# Reading a nanobody interface on a DsrE family protein

The surface covered by the binder runs across strands of the target and onto the helices and loops beside them, mixing small alanines, aromatic rings and charged side chains. The target is a DsrE family protein from an unclassified Caproicibacterium, possibly a single domain of it. The binder is a nanobody of 121 residues, with binding loops called CDR1, CDR2 and CDR3.

Target sequence: MHLQVVFHVDEPEKWGLLLRNLQNLLRSSDAAAAAIEVVANGPAVSFYKVGRTDAAEHLQSLSKAGVRFCACENALRGMKISPTELLPFVQTVPSGVLELIWCQNHGFAYLKP

Starting nanobody: EVQLVESGGGLVQPGGSLRLSCAASGSIYRFNAMAWYRQAPGKGRELVAGITYYGDTKYADSVKGRFTISRDNAKNTLYLQMNSLRPEDTAVYYCAFSRFSVFRESLFDYWGQGTLVTVSS

Predicted starting complex, target first:
Amino acid sequence: MHLQVVFHVDEPEKWGLLLRNLQNLLRSSDAAAAAIEVVANGPAVSFYKVGRTDAAEHLQSLSKAGVRFCACENALRGMKISPTELLPFVQTVPSGVLELIWCQNHGFAYLKP
Amino acid sequence: EVQLVESGGGLVQPGGSLRLSCAASGSIYRFNAMAWYRQAPGKGRELVAGITYYGDTKYADSVKGRFTISRDNAKNTLYLQMNSLRPEDTAVYYCAFSRFSVFRESLFDYWGQGTLVTVSS
């Protein structure tokens, strides 16, 4: 099975559930060679800021395990967050919506916790 | 626009060695996977070797022990050292880069033009 999944988070309080779901997915034997992305829109991008101490090591561990963490640039501008304020492994994308569309057009399952 | 530039192909005798290089220009992405694919005449394109951003590697069984993949993340450059070359290694070799950490051909969005490797007496 070719596992390709994009997680979408736009509510800051949903990050905990998202991270639990990611952890469970990565423990699955079906996760070998999985393509995994997380797209944050709206206020949820604030979770990526340096200084959110509880999550930074967890996010880094997941990034090293192959998870691509993305922040929507439109959301960052709306929250007045500079890209230089983000954890270093976070990637910005011009539009979170277009990123989600790209993933789904390429066979990614869409999951919104 | 990302462009991949390959070099190092050519004609070599059996048992010889070649080193392929592939450099990306214009990239704004971290490439979580880089790979070499090859296509021999009349055959499908196949993965030769892949390497992730953190150094995890994968090799086709036919090249294990003879080929070594490496990457320079600071230069966005991919290498393939090919030793003990055989006539069956003759193919066009393509570098390919992906934003994702998997060696699935459909997820490689960036491809070089290919460089010919010919192994012949």

Every structure and outcome here is a computer prediction, untested by experiment. Residues are numbered sequentially along each chain, without an antibody numbering scheme. All swaps are in the binder, and each design is built on and compared with the baseline, the best design so far.

## Arg99 to Tyr, Phe100 to Tyr, Ser101 to Thr, Val102 to Tyr

Problem: Rate these CDR3 swaps as positive, negative or null for predicted affinity.

Solution: Strongly negative, most likely. In the baseline, Arg99 forms a salt bridge with target Glu99, Phe100 rests against target Ala35, Glu37, Arg68, Trp102 and Phe108, and Val102 covers target Ala33 to Ala35. Ser101 only grazes the surface. The tyrosines remove a charge and add bulk, but the variant has no reliable placement and no single swap can be blamed.

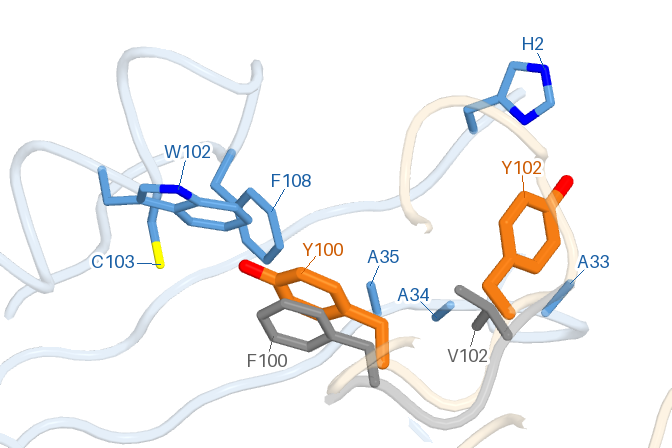
Phe100 to Tyr and Val102 to Tyr are laid onto the earlier pose near target Ala35, Trp102 and Phe108, with old side chains gray, new ones orange and target residues blue. Here and below, any dashes link polar atoms that lie close in one sampled model; only those that persist from model to model count as bonds in the text.

## Ile28 to Val, Tyr29 to Pro, Leu107 to Val, Asp109 to Ile

Problem: In what direction, if any, would these swaps move predicted binding?

Solution: Sharply downward, with no dependable pose. Ile28 and Tyr29 in CDR1 and Asp109 in CDR3 have little or no contact in the baseline, whereas Leu107 leans on target Gln4 and Phe108. Valine may be too short to reach them, and proline could also distort CDR1.

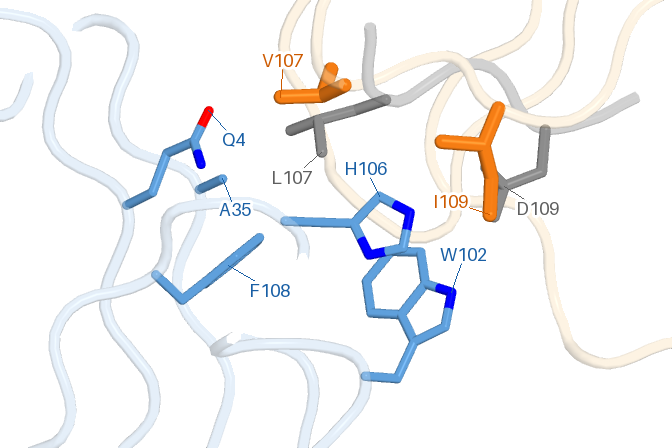
Leu107 to Val and Asp109 to Ile appear with target Gln4, Trp102 and Phe108.

## Tyr29 to Trp, Arg30 to Ser, Arg104 to Tyr, Asp109 to Leu

Problem: Do these swaps compromise predicted recognition of the target?

Solution: Yes, severely, and the modelled position becomes uncertain. Tyr29 and Asp109 are peripheral, but both arginines make hydrogen bonds: Arg30 in CDR1 with target Ser63 and Gln91, and Arg104 in CDR3 with target His2, Gln4 and the Ala33 backbone. Neither serine nor tyrosine offers arginine's long, flexible reach, which may contribute.

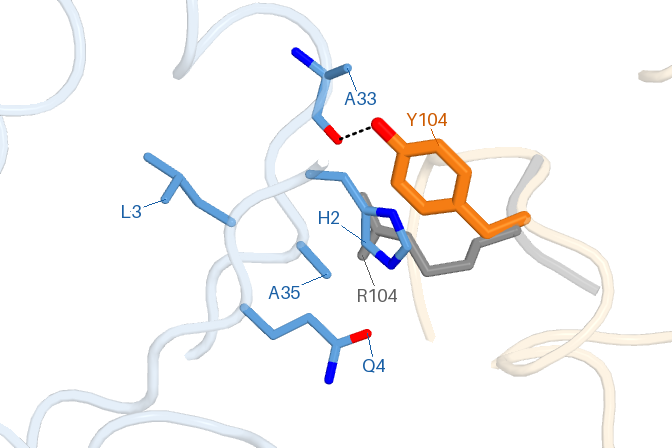
Arg104 to Tyr is shown beside target His2, Gln4 and Ala33.

## Arg99 to Asp, Ser101 to Gly, Val102 to Ser, Asp109 to Thr

Problem: Pick the word for this variant's predicted binding: stronger or weaker?

Solution: Much weaker, and it finds no convincing fit. Aspartate would put a negative charge where Arg99 pairs with target Glu99, and serine would give up some of Val102's nonpolar contact with the target's alanines. Both are plausible costs, mixed here with changes at the lightly touching positions 101 and 109.

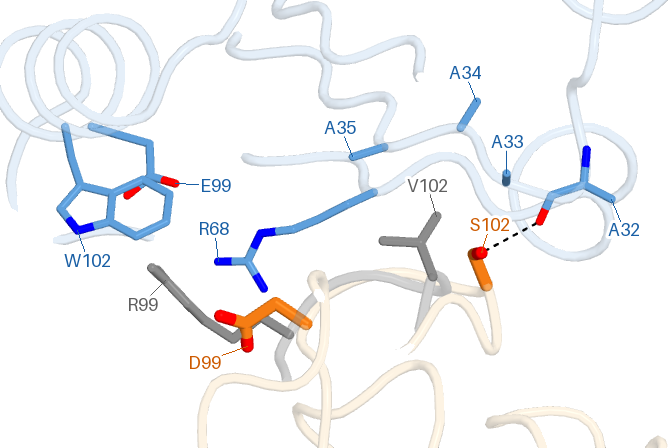
Arg99 to Asp and Val102 to Ser are drawn with target Ala33 to Ala35, Arg68 and Glu99.

## Arg30 to Val, Arg99 to Lys, Val102 to Arg, Arg104 to Lys

Problem: Is this variant predicted to bind more tightly or more loosely than the baseline?

Solution: Far more loosely, with no trustworthy pose. Lysine keeps the charge at 99 and 104 but lacks arginine's flat, branched hydrogen-bonding head. Meanwhile, Val30 cannot supply a side-chain bond to target Ser63, and Arg102 brings a long, charged group to the alanine patch. Their separate effects are unknown.

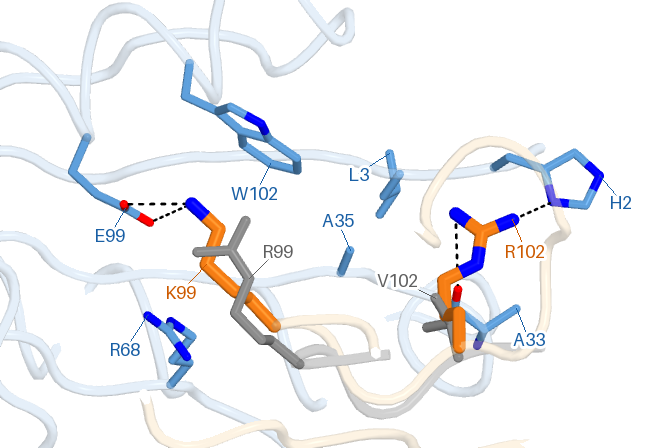
Val102 to Arg and Arg99 to Lys appear near target Ala33, Ala35, Arg68 and Glu99.

## Leu107 to Pro

Problem: Is this swap positive, negative or null for predicted affinity?

Solution: Strongly negative, most likely. This change alone leaves the binder without a credible placement. Leu107 packs against target Gln4 and Phe108, while proline reaches less far and constrains the backbone. The cost could come from lost packing, a reshaped CDR3 or both.

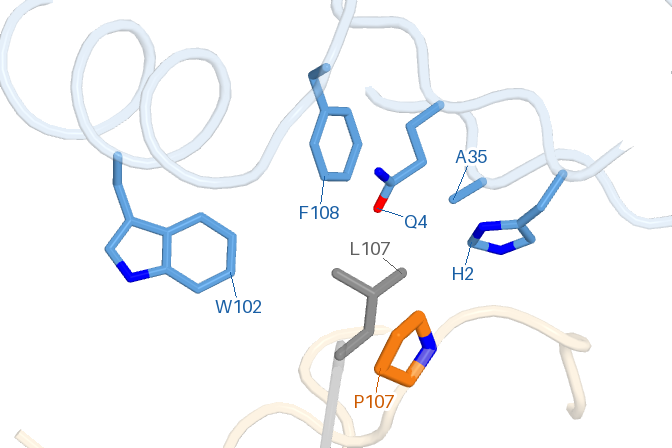
Leu107 to Pro is shown with target Gln4 and Phe108.

## Arg99 to Trp

Problem: Which way, if at all, would this swap move predicted binding?

Solution: Steeply downward, and the pose is no longer reliable. Arg99 lies against target Arg68, a like charge, while pairing with target Glu99. Tryptophan would remove that repulsion but also the salt bridge. The result suggests that arginine's charge or slender shape is worth more than the relief.

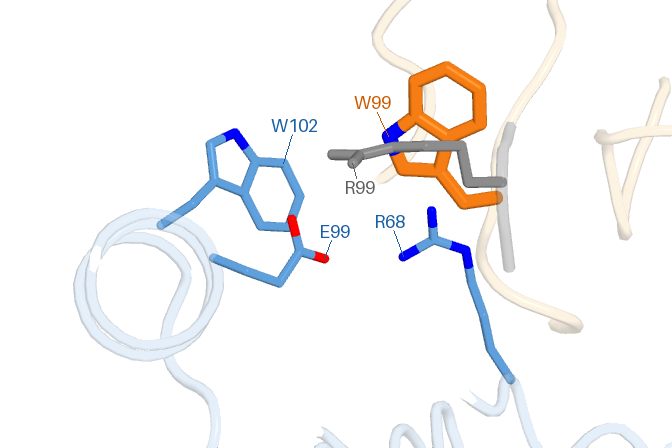
Arg99 to Trp is laid onto the earlier pose among target Arg68, Glu99 and Trp102.

## Ala33 to Leu, Arg99 to Leu, Val102 to Gly, Phe103 to Leu

Problem: Is predicted recognition compromised by these swaps?

Solution: Yes, badly, and no clear binding position emerges. The binder's Ala33 and Phe103 make no steady target contact, though they could support the loops. Leu99 cannot pair with target Glu99, and Gly102 has no side chain to lay on the target's alanines, so there are several possible causes.

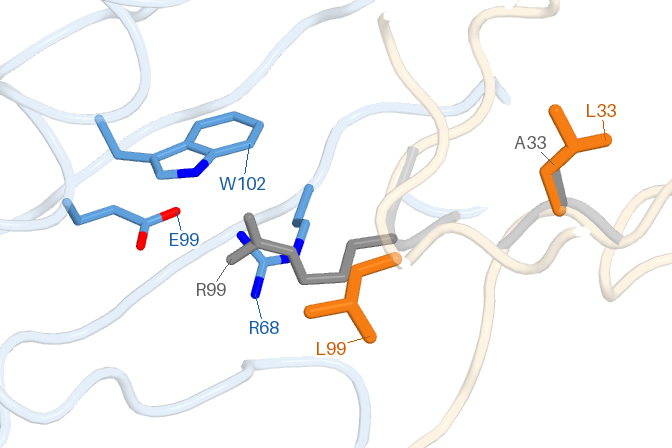
Arg99 to Leu and Ala33 to Leu are overlaid on the earlier pose, with target Arg68, Glu99 and Trp102.

## Ser101 to Gly

Problem: Which word fits this variant's predicted binding: stronger or weaker?

Solution: Weaker. Ser101 just brushes target Gly66, and glycine makes no steady contact at all. So small a loss hardly explains the decline, though glycine's extra flexibility may loosen CDR3 between the packed Phe100 and Val102.

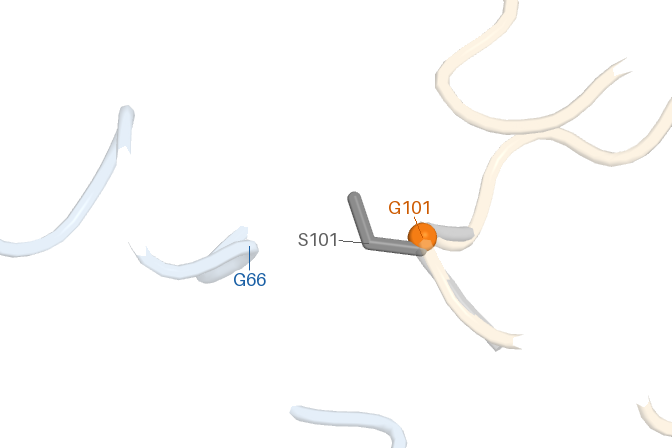
Ser101 to Gly is drawn beside target Gly66.

## Asn32 to Tyr, Arg99 to Pro, Val102 to Gly, Asp109 to Thr

Problem: Would you expect this variant to bind more tightly or more loosely than the baseline?

Solution: Much more loosely, by prediction, and its placement is unresolved. Asn32 in CDR1 and Asp109 only skim target Arg68 and Trp102, respectively. The more evident risks are in mid-CDR3, where proline removes the salt bridge to target Glu99 and glycine strips away Val102's packing.

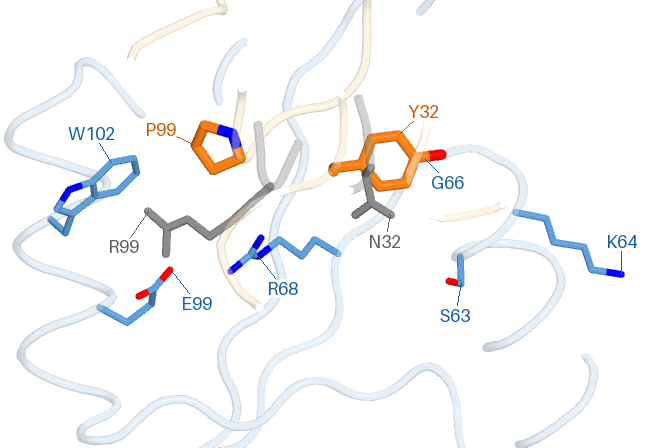
Asn32 to Tyr and Arg99 to Pro appear with target Gly66, Arg68 and Glu99.

## Tyr29 to His

Problem: Rate this swap as positive, negative or null for predicted affinity.

Solution: Null, most likely. Tyr29 makes only glancing contact with target Arg68 and Gln91, and the smaller histidine has no lasting contact. In this pose, the position seems to contribute little. The starting design remains the baseline.

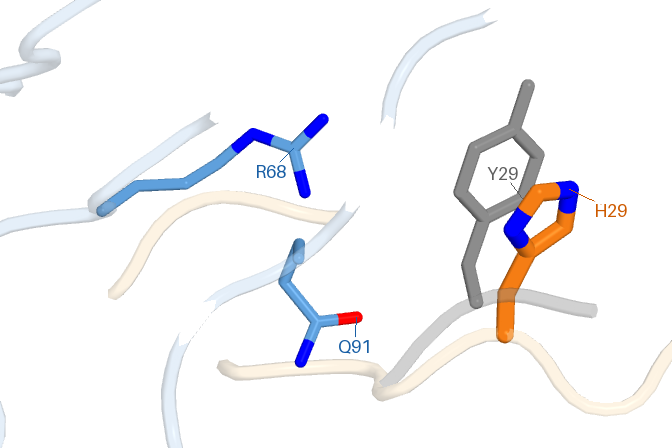
Tyr29 to His is shown near target Arg68 and Gln91.

## Arg30 to Gln, Tyr54 to Gln, Phe100 to Met, Ser101 to Glu

Problem: In what direction, if any, would these swaps move predicted binding?

Solution: Upward. Gln30 packs against target Gln91, giving up arginine's hydrogen bonds. In CDR2, Gln54 only brushes target Ser63 and Lys64, where tyrosine packed on the lysine. Flexible, nonpolar Met100 keeps phenylalanine's partners except target Glu37, and Glu101 lightly touches target Ser63 and Gly66.

The gains appear elsewhere. The binder's Ile28 now rests on target Pro94, and Tyr29 on target Val93 and Pro94, although Val102 loses target Ala33. A small shift that seats CDR1 on this nonpolar patch may explain the improvement, but no one swap can take the credit. All four carry forward into the new baseline.

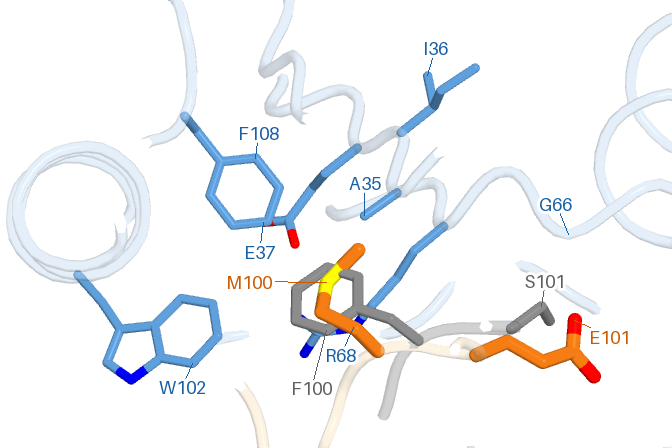
Phe100 to Met and Ser101 to Glu are drawn with target Ala35, Gly66, Arg68, Trp102 and Phe108.

## Tyr29 to Val, Arg104 to Gln, Ser106 to Thr, Leu107 to Ile

Problem: Do these swaps compromise predicted recognition of the target?

Solution: Yes, heavily, leaving no dependable pose. Valine would shrink Tyr29's new contact with target Val93 and Pro94. Glutamine may fall short of Arg104's bonds to target Gln4 and the Leu3 and Ala33 backbones. Ser106 skims target His106, and Leu107 packs on target Gln4, His106 and Phe108, so branching next to the backbone at either position could also disturb the fit.

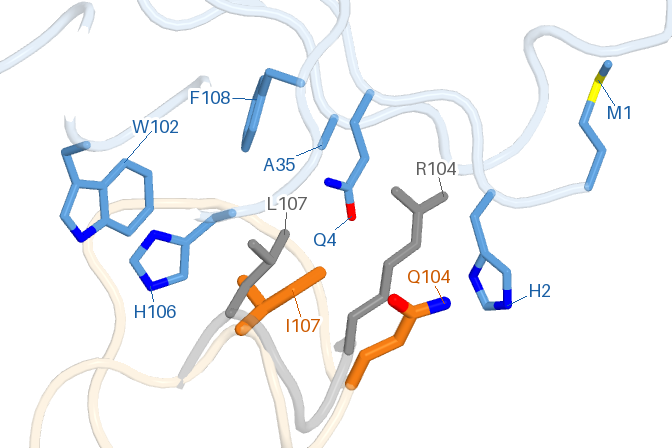
Arg104 to Gln and Leu107 to Ile are laid onto the earlier pose near target His2, Gln4, His106 and Phe108.

## Tyr29 to Gly, Gln54 to Tyr, Arg99 to Pro, Met100 to Phe

Problem: Choose the word for this variant's predicted binding: stronger or weaker?

Solution: Far weaker, with no settled placement. Tyr54 and Phe100 restore residues that the starting design accommodates. Suspicion therefore falls more on Gly29, which removes the ring from target Val93 and Pro94, and Pro99, which cannot pair with target Glu99. This design does not separate them.

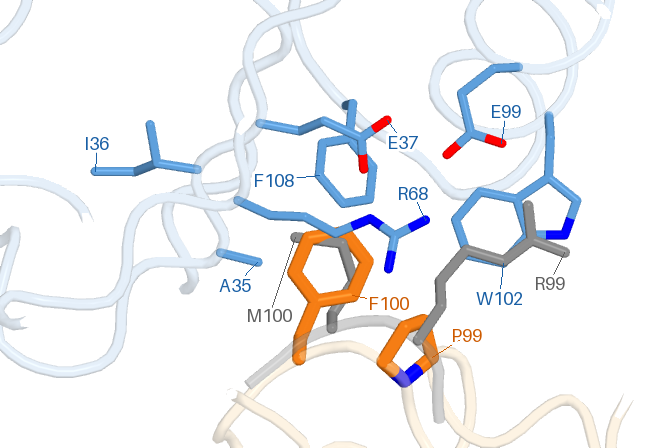
Met100 to Phe and Arg99 to Pro appear with target Ala35, Arg68, Glu99, Trp102 and Phe108.

## Asn32 to Gln, Arg99 to Leu, Glu101 to Asn, Arg104 to Gln

Problem: Is this variant predicted to hold the target more tightly or more loosely than the baseline?

Solution: Far more loosely, and where it sits is unclear. Asn32 now hydrogen-bonds to target Gln91, a link that a longer amide might misalign, while Glu101 has little contact to lose. Replacing both CDR3 arginines also removes the salt bridge to target Glu99 and endangers the bonds around target Gln4.

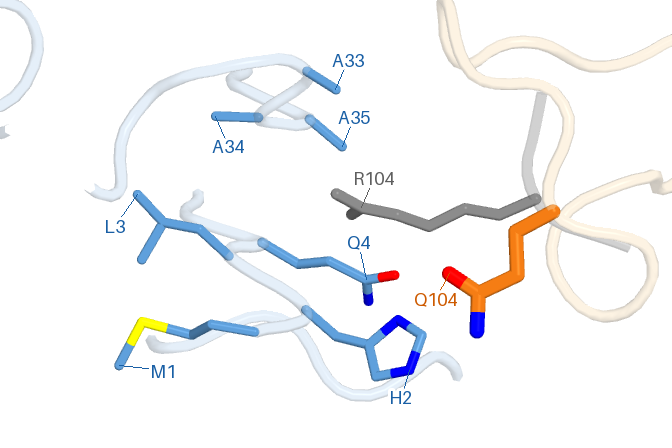
Arg104 to Gln is overlaid on the earlier pose beside target His2, Leu3, Gln4 and Ala33.

## Glu101 to Tyr

Problem: Is this swap positive, negative or null for predicted affinity?

Solution: Positive, most likely. Where glutamate only grazes target Ser63 and Gly66, tyrosine packs along target Gly66, Val67 and Arg68 and hydrogen-bonds to target Gln91. A broad ring with a polar tip appears well suited to this stretch, where glycine leaves the backbone accessible. Tyr101 joins the baseline.

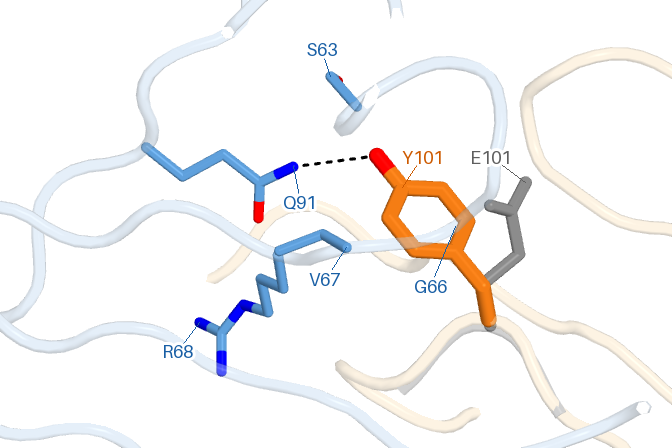
Glu101 to Tyr is shown with target Gly66, Val67, Arg68 and Gln91.

## Gln54 to Asn, Arg99 to Lys, Arg104 to Glu, Asp109 to Phe

Problem: Which way, if at all, would these swaps move predicted binding?

Solution: Sharply downward. Asn54 loses the bond that Gln54 now makes to the backbone of target Ser63. Lys99 keeps the salt bridge to target Glu99 but loses a backbone hydrogen bond with target Arg68. Glu104 retains only packing on target His2, with none of arginine's hydrogen bonds. Phe109 packs on target Trp102 and His106, forfeiting aspartate's bond to the tryptophan.

Elsewhere, Met100 comes away from target Trp102, and Leu107 from target His106. The added aromatic packing apparently cannot offset these combined losses.

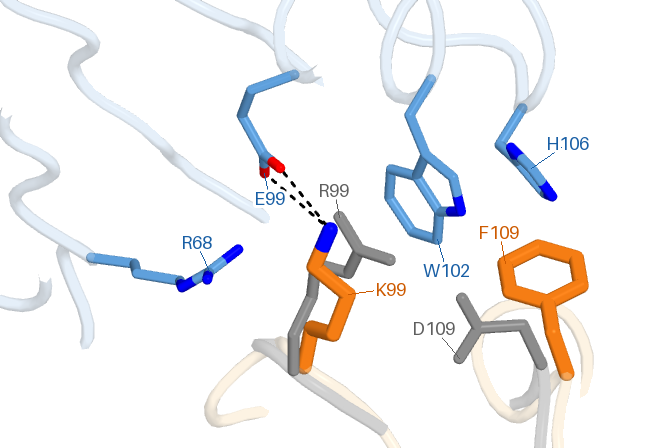
Arg99 to Lys and Asp109 to Phe are drawn with target Arg68, Glu99, Trp102 and His106.

## Arg99 to Pro

Problem: Does this swap compromise predicted recognition of the target?

Solution: Yes, severely, and no credible pose remains. Arg99 pairs with target Glu99, packs on target Arg68 and Trp102, and makes a backbone hydrogen bond with Arg68. Proline has no charge, little reach and no backbone NH. Together with the tryptophan result, this suggests that both polarity and shape matter here.

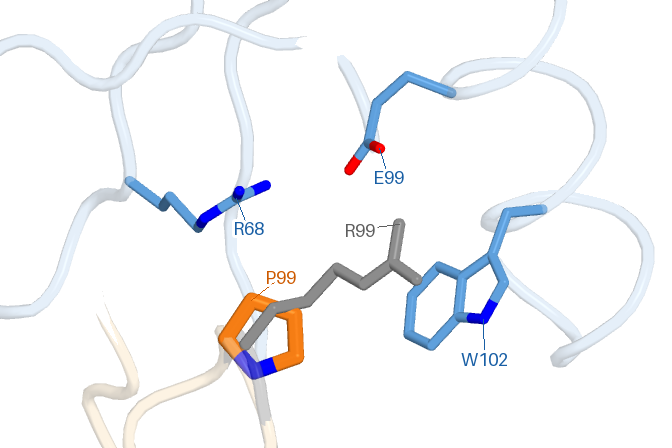
Arg99 to Pro appears among target Arg68, Glu99 and Trp102.

## Val102 to Arg

Problem: Pick the word for this variant's predicted binding: stronger or weaker?

Solution: Weaker. Valine packs on target Ala35, while arginine spreads over target Ala33 to Ala35 and bonds to the backbones of target Ala34 and Ala65. However, Tyr101 loses its bond to target Gln91, Arg104 its bond to the target Leu3 backbone, and Leu107 its packing on target Gln4. The larger residue seems to gain contacts by displacing its neighbors.

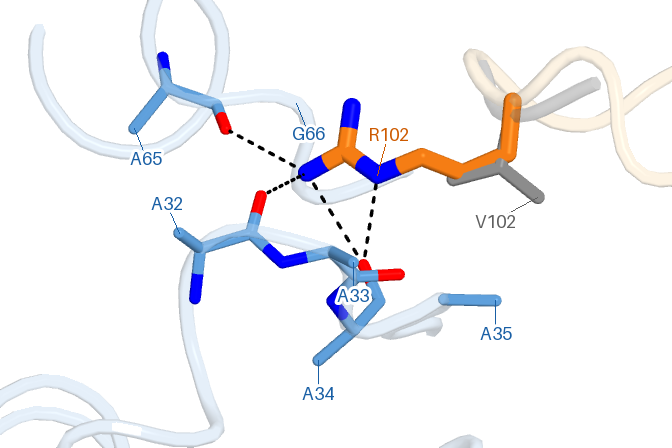
Val102 to Arg is shown with target Ala33, Ala34, Ala35 and Ala65.

## The resulting design

The best design carries Arg30 to Gln, Tyr54 to Gln, Phe100 to Met and Ser101 to Tyr, the last by way of glutamate. It is predicted to bind far better than the starting nanobody, with moderate confidence in the modelled interface.

Final nanobody: EVQLVESGGGLVQPGGSLRLSCAASGSIYQFNAMAWYRQAPGKGRELVAGITYQGDTKYADSVKGRFTISRDNAKNTLYLQMNSLRPEDTAVYYCAFSRMYVFRESLFDYWGQGTLVTVSS

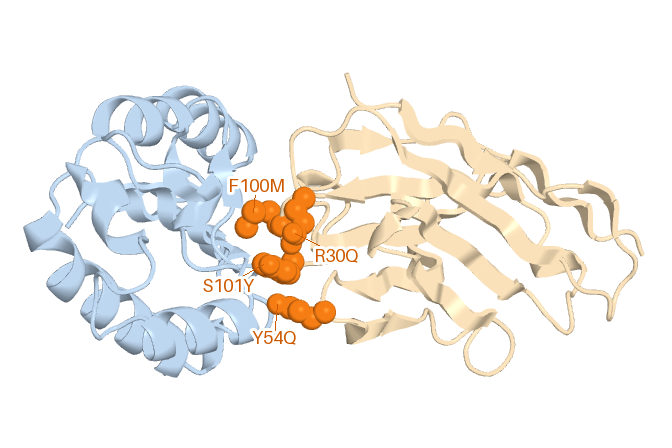
The final complex shows the target in pale blue, the binder in pale orange and the side chains that differ from the start as orange spheres.

## What this target wants from a binder

The predictions favor an interface carried by CDR3. Single swaps support arginine at 99, facing target Glu99, and tyrosine at 101, lying along target Gly66 to Arg68. They also favor compact valine over arginine at 102, against target Ala35, and leucine over proline at 107, against target Gln4 and Phe108.

Other preferences rest on contacts and grouped swaps, so they are less certain. The models favor a nonpolar residue such as methionine at 100, among target Ala35, Trp102 and Phe108, arginine at 104 for hydrogen bonds around target Gln4, and aspartate at 109 for target Trp102. In support, the binder's Ile28 and Tyr29 cover the patch at target Val93 and Pro94, Gln30 and Asn32 meet target Gln91, and Gln54 reaches target Ser63.

The predictions argue against proline at 99 or 107, tryptophan at 99, glycine at 101 and arginine at 102. They favor adding contact where a side chain barely reaches the target, provided the neighboring residues keep theirs.